# Editing a nanobody against quinol monooxygenase YgiN

The target was the quinol monooxygenase YgiN from Chelatococcus, or possibly one domain of it.

Target sequence: MTDPGLSLHEPVSGPESRDERYAILVEFAVRKGAEEAFEALICENACRSLADEPGCLVFDVCRRPGDPFNIVLYEIYADRAAFAAHLAAPHFRVFDAQCRALIDGKRVTELDLLLAESPR

Starting nanobody: QVQLVESGGGLVQPGGSLRLSCAASGFSISKYVLYWVRQAPGKGPEWLSHMSPSGSSKKYTDSVKGRFTISRDNAKNTLYLQMNSLKPDDTAVYYCVAQDDDDLDRMYWGQGTQVTVSS

The predicted pose of the binder on its target:
Amino acid sequence: MTDPGLSLHEPVSGPESRDERYAILVEFAVRKGAEEAFEALICENACRSLADEPGCLVFDVCRRPGDPFNIVLYEIYADRAAFAAHLAAPHFRVFDAQCRALIDGKRVTELDLLLAESPR
Amino acid sequence: QVQLVESGGGLVQPGGSLRLSCAASGFSISKYVLYWVRQAPGKGPEWLSHMSPSGSSKKYTDSVKGRFTISRDNAKNTLYLQMNSLKPDDTAVYYCVAQDDDDLDRMYWGQGTQVTVSS
Repeated sequence: MTDPGLSLHEPVSGPESRDERYAILVEFAVRKGAEEAFEALICENACRSLADEPGCLVFDVCRRPGDPFNIVLYEIYADRAAFAAHLAAPHFRVFDAQCRALIDGKRVTELDLLLAESPR
Repeated sequence: QVQLVESGGGLVQPGGSLRLSCAASGFSISKYVLYWVRQAPGKGPEWLSHMSPSGSSKKYTDSVKGRFTISRDNAKNTLYLQMNSLKPDDTAVYYCVAQDDDDLDRMYWGQGTQVTVSS
């Protein structure tokens, strides 16, 4: 095993799957005292993403139970290019700049989407 | 100093072809997802194509599929877009974009090259 990237590079065995959806998990470590300010920023970014980006399909803002300093985002984009477009969006760039003083860390992880409910 | 520089744009007649190049400096494109994006006057950006770091996965939007081909040469640190069967609707500024596969928030943009398709 020498290829730690995406599991399959050749589309031959997977092309009948048409799900190009691109799932992202984001974890924030929020600074003590910054909980309310950060939640306001992230919720605004989530609303703008869903409203203004046709390729942003899901943007859930969650908190680990009992831990207001650990915010988790579950995001689904139509494809990888839609995620890249999100990173270029003005509302994301504003959020990214403003949240830096409010967090101790951020981790962005790509997810394999094994099963997704069809949108209505 | 990180830089992406597009070239190869210009004026071309409908039905013609152009090959765009994007030369990268200050980083190796071999670890990056690479994109072509265009922006026509008065329109938002259109994300045309991208390819994986290895080059084994290539994707195209429907408007260019079958006409445009994305490729890369890691040894020359250069991304290409071969554009065939050009139409007036392809008139735009074309940008290359590189996204770090290991740091998904890190993206670099070129300054763009103008493509004009007109008789």

The site combined a helical face (Arg80, Phe83, Ala84, Leu87), neighbouring strand residues (Lys106, Val108, Glu110) and an acidic loop around Glu20. Numbering is sequential along each chain, rather than following an antibody scheme.

All structures and effects on binding here were computed, so they are plausible estimates and not measurements. Each design was made from and compared with the parent sequence, the best so far, which changed only where stated.

## Serine 56 to tyrosine, aspartate 101 to serine

The predicted verdict on Tyr56 with Ser101 was much worse binding, with no reliable pose. Ser56 in CDR2 had made no steady contact, while Asp101 in CDR3 had formed a salt bridge with the target's Arg80. Losing that charge pair may have mattered, but so may the added ring.

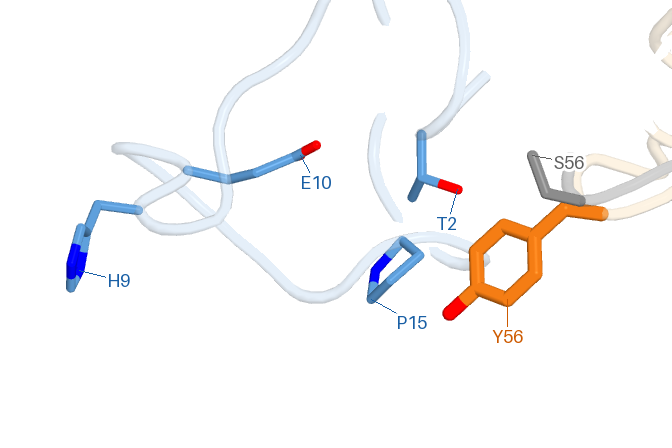
Serine 56 to tyrosine near the target's His9, Glu10 and Pro15, with the old side chain gray, the new one orange and target residues blue. Here and below, any dashes link polar atoms that lie close in one sampled model; the text counts only contacts that most of the models share.

## Valine 33 to glutamine, tyrosine 35 to glutamine

With these CDR1 glutamines, predicted binding held steady, in a different pose. Val33 had rested against the target's Arg80, whereas Gln33 hydrogen-bonded to Arg80 and Glu110. Gln35 kept Tyr35's contact with Arg80 but lost Ala81 and Ala84. Polar gains perhaps offset lost packing.

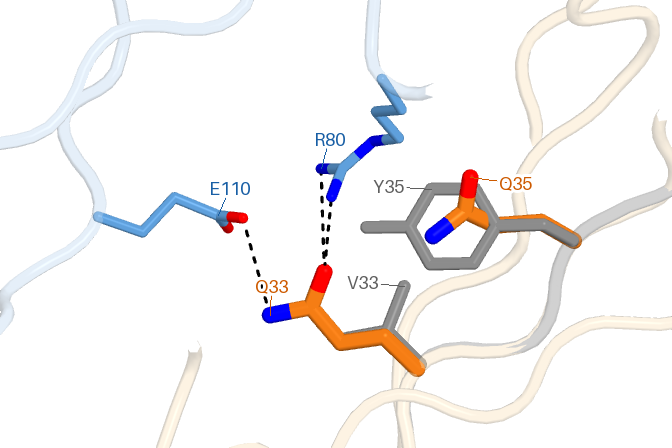
Both glutamine edits by the target's Arg80 and Glu110, with the old binder laid onto the new pose.

## Tyrosine 35 to glycine, aspartate 105 to asparagine

The Gly35 and Asn105 variant was predicted to fall far below the parent sequence and could not be placed confidently. Glycine removed the ring lying against the target's helix, and neutral asparagine could not reproduce Asp105's salt bridge with the target's Lys106.

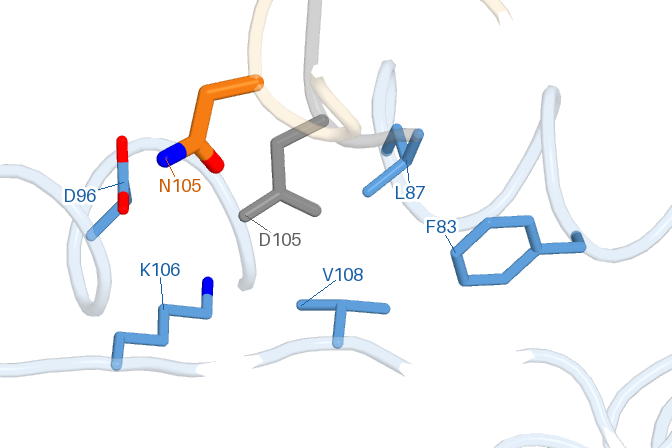
Aspartate 105 to asparagine, overlaid on the earlier pose, near the target's Leu87 and Lys106.

## Tyrosine 35 to valine, aspartate 101 to arginine

Val35 with Arg101 seemed to hurt modelled binding badly, leaving the pose uncertain. Valine has little of tyrosine's reach, and arginine put a positive charge where an acid had paired with the target's Arg80, possibly causing repulsion.

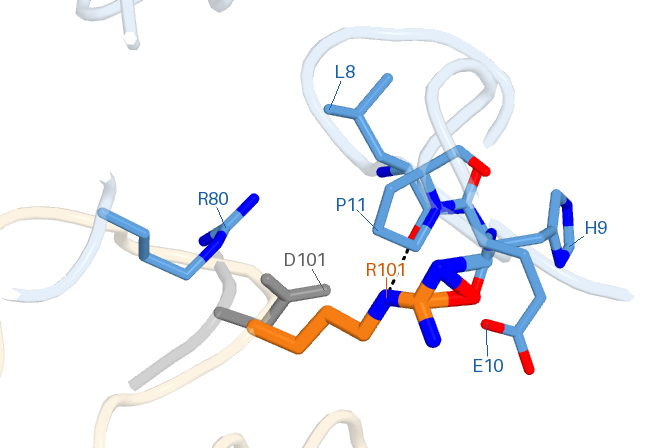
Aspartate 101 to arginine near the target's Glu10 and Arg80.

## Valine 33 to tryptophan, aspartate 105 to tyrosine

Predicted affinity after introducing Trp33 and Tyr105 improved, and this design became the parent sequence. Trp33 lay against the target's Arg80, as valine had. Tyr105 traded the Lys106 salt bridge for packing against the target's Phe83, Leu87, Phe92, Lys106 and Val108, a largely nonpolar patch well suited to a ring.

The pose shifted, and the binder's His50, Gln99 and Asp101 lost their interactions with Arg80. The new packing plausibly outweighed this, though neither edit was tested alone.

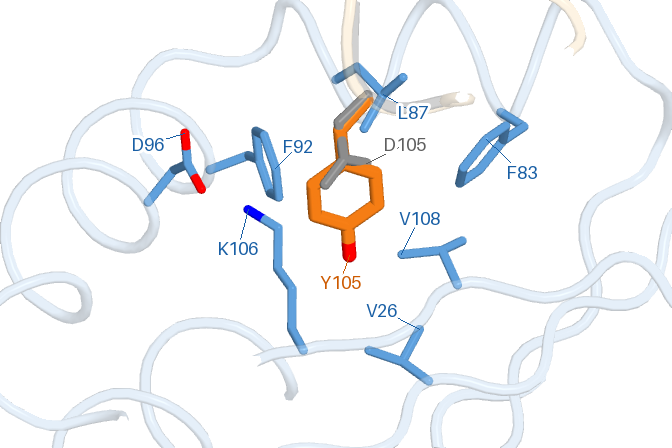
Aspartate 105 to tyrosine among the target's Phe83, Leu87, Phe92, Lys106 and Val108.

## Tyrosine 35 to asparagine, leucine 104 to histidine

The computed verdict on Asn35 with His104 was far poorer binding, without a dependable pose. Tyr35 had covered the target's Ala81 and Ala84, and Leu104 in CDR3 had touched its Val108 and Glu110. Both replacements were more polar and may have fitted these surfaces poorly.

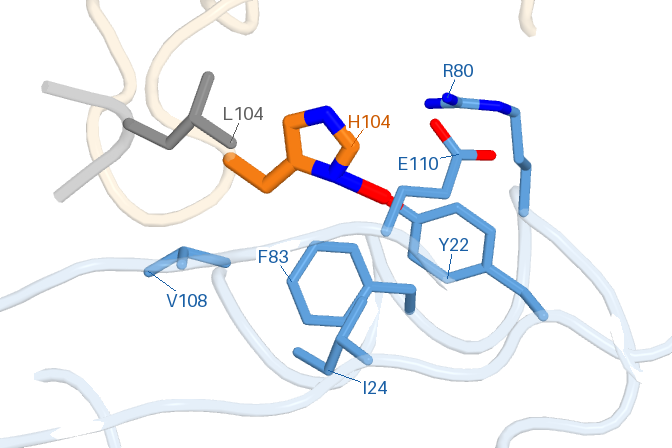
Leucine 104 to histidine near the target's Phe83, Val108 and Glu110.

## Tyrosine 35 to arginine, tyrosine 105 to leucine

With Arg35 and Leu105, predicted binding weakened sharply and no clear pose emerged. Arginine brought charge to a position facing the target's alanines, close to Arg80. Leucine stayed nonpolar but presumably could not span the patch as Tyr105 had.

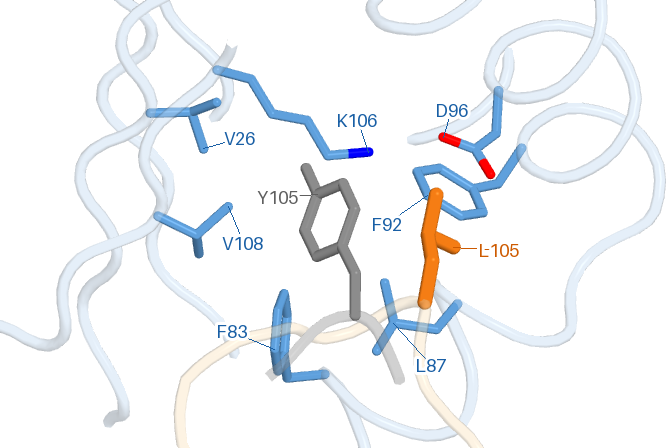
Tyrosine 105 to leucine, overlaid on the earlier pose, near the target's Phe83, Leu87 and Phe92.

## Leucine 104 to histidine, tyrosine 105 to threonine

The His104 and Thr105 variant greatly underperformed the parent sequence in the prediction. His104 kept leucine's contacts with the target's Val108 and Glu110, but Thr105 retained only Leu87 from tyrosine's patch. That pointed toward position 105, without clearing histidine.

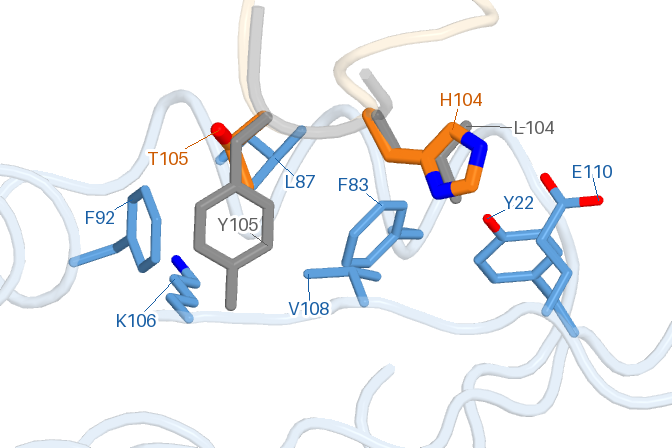
His104 and Thr105 replacing leucine and tyrosine near the target's Leu87, Val108 and Glu110.

## Lysine 59 to glutamate, leucine 104 to phenylalanine

Glu59 with Phe104 appeared very harmful to predicted binding, and the placement was unresolved. Lys59 in CDR2 had only grazed the target's Glu20, but reversing its charge set an acid near an acidic loop. Phenylalanine may also have been too bulky beside the target's Val108.

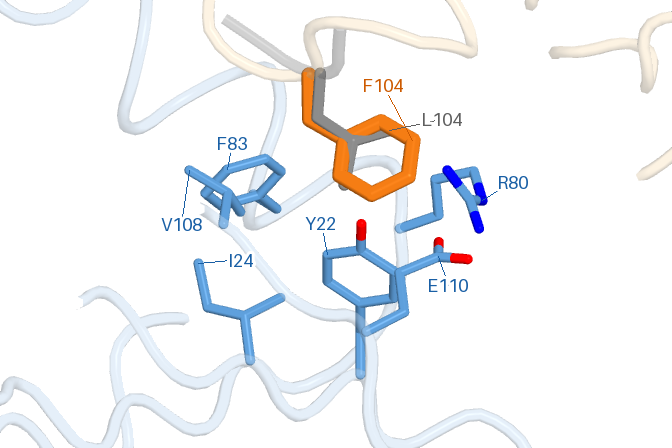
Leucine 104 to phenylalanine near the target's Phe83, Val108 and Glu110.

## Histidine 50 to tryptophan, tyrosine 105 to asparagine

Expected affinity after introducing Trp50 and Asn105 was reduced. In CDR2, Trp50 settled against the target's Arg80 and Ala81, which histidine had only brushed. As the pose shifted, the binder's Lys59 gained contact with the target's Glu20, and Leu104 with its Phe83. Asn105, however, merely skimmed the patch tyrosine had covered, a loss those gains apparently did not repay.

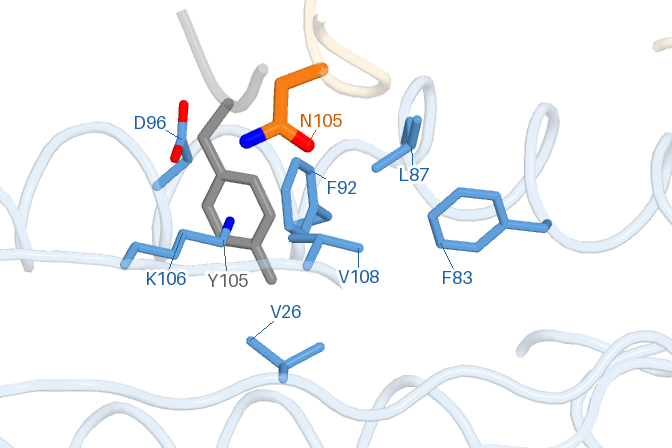
Tyrosine 105 to asparagine near the target's Leu87, Phe92 and Lys106.

## Tyrosine 35 to valine, tyrosine 105 to threonine

The predicted verdict on Val35 with Thr105 was much worse binding, with no trustworthy pose. Short, branched side chains replaced both rings, probably giving up packing on the target's helix and nonpolar patch together.

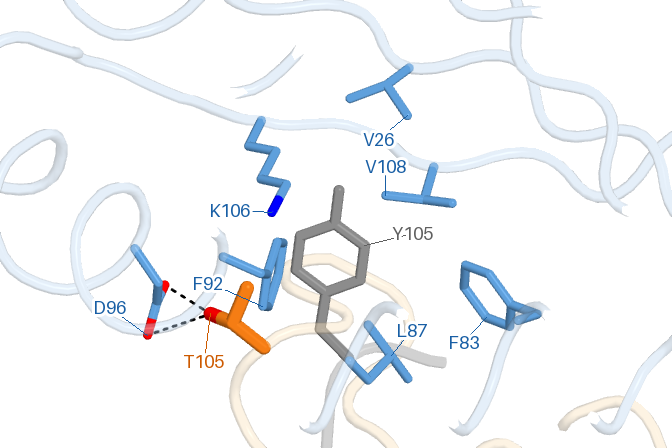
Tyrosine 105 to threonine near the target's Phe83, Leu87 and Val108.

## Tyrosine 105 to glutamate, methionine 107 to glutamine

With Glu105 and Gln107, predicted binding improved, and this became the parent sequence. Glu105 lost the target's Phe83 and Phe92 but kept Leu87 and Val108 and formed a salt bridge with Lys106, despite lying near the like-charged Asp96. Where Met107 had leaned on the target's Ala84 and Leu87, Gln107 hydrogen-bonded to the Ala84 backbone. The binder's Leu104 also reached the target's Thr109.

A ring at 105 was therefore not essential, although the gain could not be assigned to either edit.

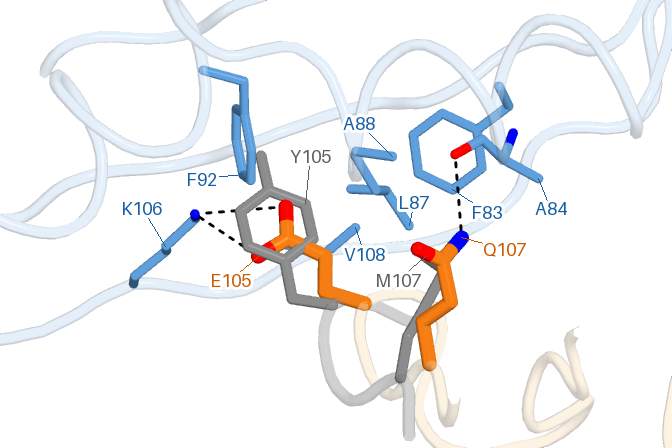
Glu105 and Gln107 replacing tyrosine and methionine near the target's Ala84, Leu87 and Lys106.

## Leucine 104 to isoleucine, glutamate 105 to tyrosine

The Ile104 and Tyr105 variant was predicted to outperform the parent sequence and replaced it, carrying Trp33 and Gln107 forward. Ile104 kept the target's Val108 and Glu110 and exchanged Thr109 for Phe83. Tyr105 gave up the salt bridge and recovered Phe83 and Phe92, so the pair plausibly covered the nonpolar surface more fully.

In CDR2, His50 gained contact with the target's Ala81, and Ser54 hydrogen-bonded to its Glu16.

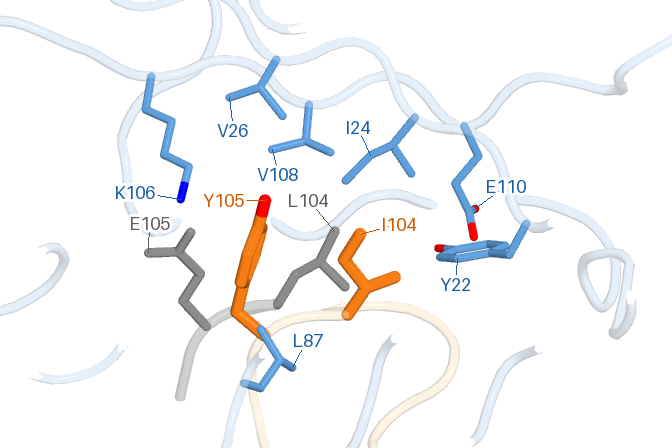
Ile104 and Tyr105 replacing leucine and glutamate near the target's Leu87, Lys106, Val108 and Glu110.

## Aspartate 101 to tyrosine, tyrosine 105 to valine

Tyr101 with Val105 seemed to damage modelled binding severely. Asp101 had by now regained its salt bridge with the target's Arg80, whereas Tyr101 found no steady partner. Val105 reached only the target's Leu87 and Val108. The pose shifted, breaking the binder's Trp33 contact with Asp19, its Tyr35 hydrogen bond to the Arg80 backbone and its His50 contact with Ala81.

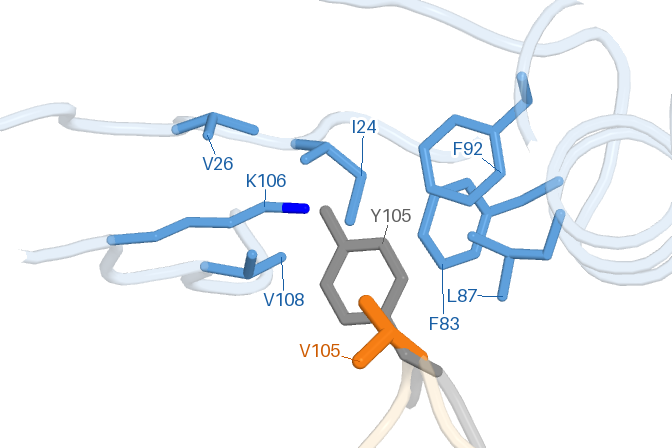
Tyrosine 105 to valine near the target's Phe83, Leu87 and Val108.

## Tyrosine 35 to valine, tyrosine 105 to aspartate

Predicted affinity after introducing Val35 and Asp105 was greatly reduced, and the pose was unclear. Valine could not supply Tyr35's hydrogen bond to the target's Arg80 backbone. Aspartate restored the starting residue at 105, but likely at the cost of tyrosine's broad packing.

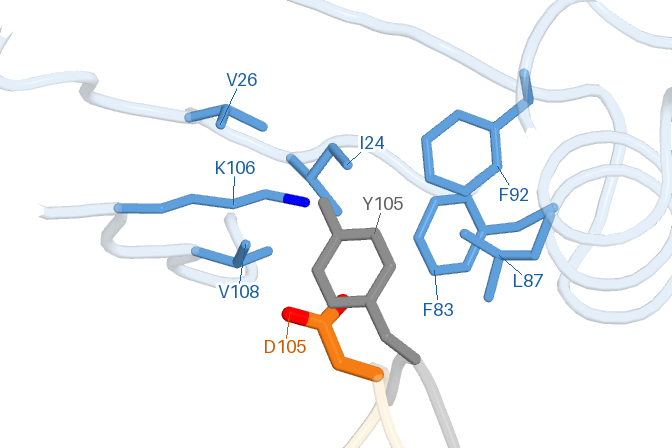
Tyrosine 105 to aspartate near the target's Phe83, Phe92 and Lys106.

## Tyrosine 35 to aspartate, aspartate 101 to serine

The computed verdict on Asp35 with Ser101 was far weaker binding, with no convincing placement. Both original residues had engaged the target's Arg80. An acid at 35 apparently could not make up for losing both the ring and the salt bridge from 101.

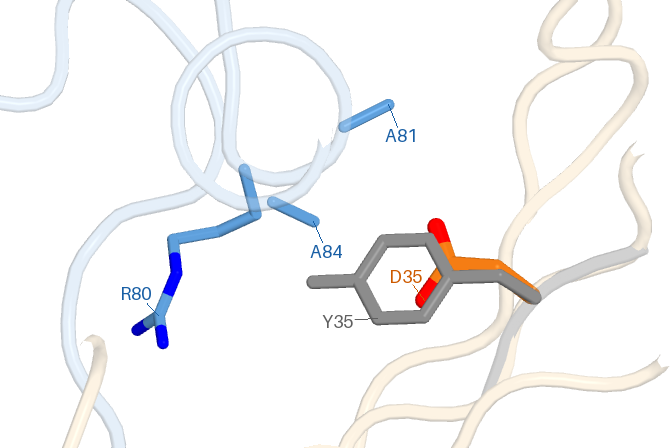
Tyrosine 35 to aspartate, overlaid on the earlier pose, near the target's Arg80, Ala81 and Ala84.

## Serine 52 to asparagine, aspartate 100 to glutamine

With Asn52 and Gln100, predicted binding weakened greatly. Ser52 in CDR2 had hydrogen-bonded to the target's Glu16, while Asn52 made no steady contact. Neither residue at CDR3 position 100 held a lasting contact. The binder's Trp33 and His50 also lost interactions with the target's Asp19, and Tyr35 lost its hydrogen bond to the Arg80 backbone, suggesting a wider disturbance.

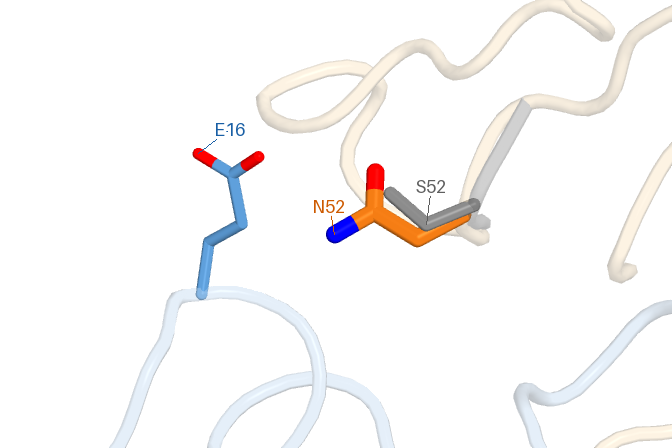
Serine 52 to asparagine beside the target's Glu16.

## Tyrosine 35 to histidine, tyrosine 105 to asparagine

The His35 and Asn105 variant was predicted to trail the parent sequence by a wide margin and lacked a credible pose. Histidine's shorter ring may have missed the target's Arg80 backbone, while asparagine offered little to the nonpolar patch.

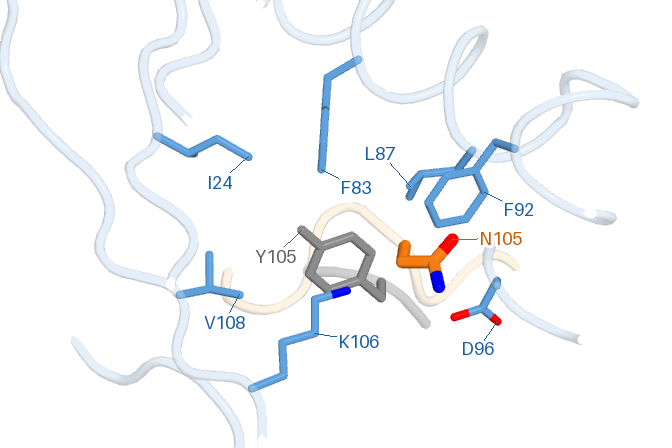
Tyrosine 105 to asparagine, overlaid on the earlier pose, near the target's Phe83, Leu87 and Phe92.

## Serine 52 to threonine, serine 57 to threonine

These CDR2 threonines seemed to hurt predicted binding. Ser52 and Ser57 had hydrogen-bonded to the target's Glu16 and Asp19 respectively. Neither threonine kept a steady contact, and the binder's Lys59 stopped resting against Asp19. The hydroxyls remained, so the added methyl groups may have spoiled their alignment.

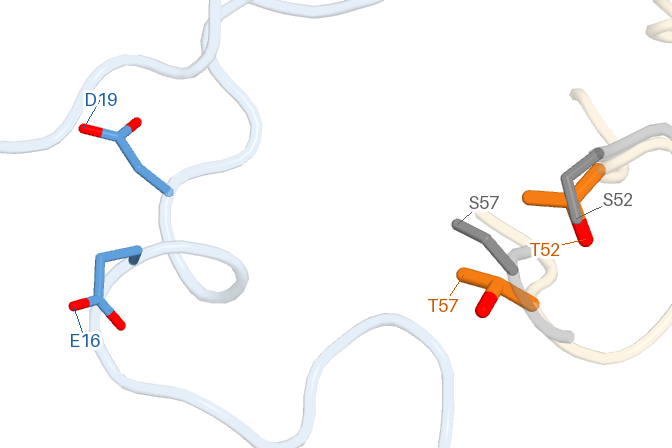
Serines 52 and 57 to threonine beside the target's Glu16 and Asp19.

## The resulting design and the target's preferences

The best design carried valine 33 to tryptophan, leucine 104 to isoleucine, aspartate 105 to tyrosine and methionine 107 to glutamine. It was predicted to bind far better than the start, with moderate confidence in its interface.

Final nanobody: QVQLVESGGGLVQPGGSLRLSCAASGFSISKYWLYWVRQAPGKGPEWLSHMSPSGSSKKYTDSVKGRFTISRDNAKNTLYLQMNSLKPDDTAVYYCVAQDDDDIYRQYWGQGTQVTVSS

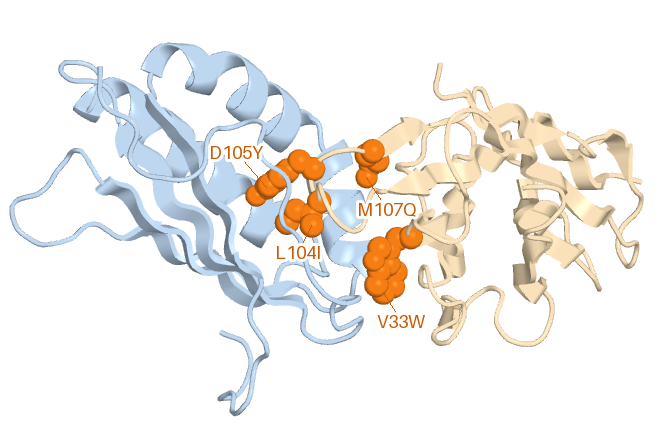
The whole final complex, with the target pale blue, the binder pale orange and side chains that differ from the start as orange spheres.

Because edits came in pairs, preferences at single positions remain inferences. The predictions favored covering the target's nonpolar patch around Phe83, Leu87, Phe92 and Val108 with the binder's Ile104 and Tyr105. Glutamate also served at 105 alongside Gln107, reaching both the patch and Lys106.

Along the target's helix, they favored the binder's Trp33, Tyr35 and Asp101 around Arg80, framework Trp47 against Ala84 and Ala85, and Gln107 bonding to the Ala84 backbone. At the target's acidic loop, they favored small hydroxyl side chains at binder positions 52, 54 and 57 for Glu16 and Asp19, with Lys59 pairing with Asp19, Glu20 and nearby Asp79.

The predictions argued against shrinking Tyr105 to a short or purely aliphatic side chain, removing the acid at 101, reversing the charge at 59, placing a ring at 104 or enlarging Ser52 and Ser57. They also disfavored replacing Tyr35, where only glutamine, paired with Gln33 in a different pose, held level.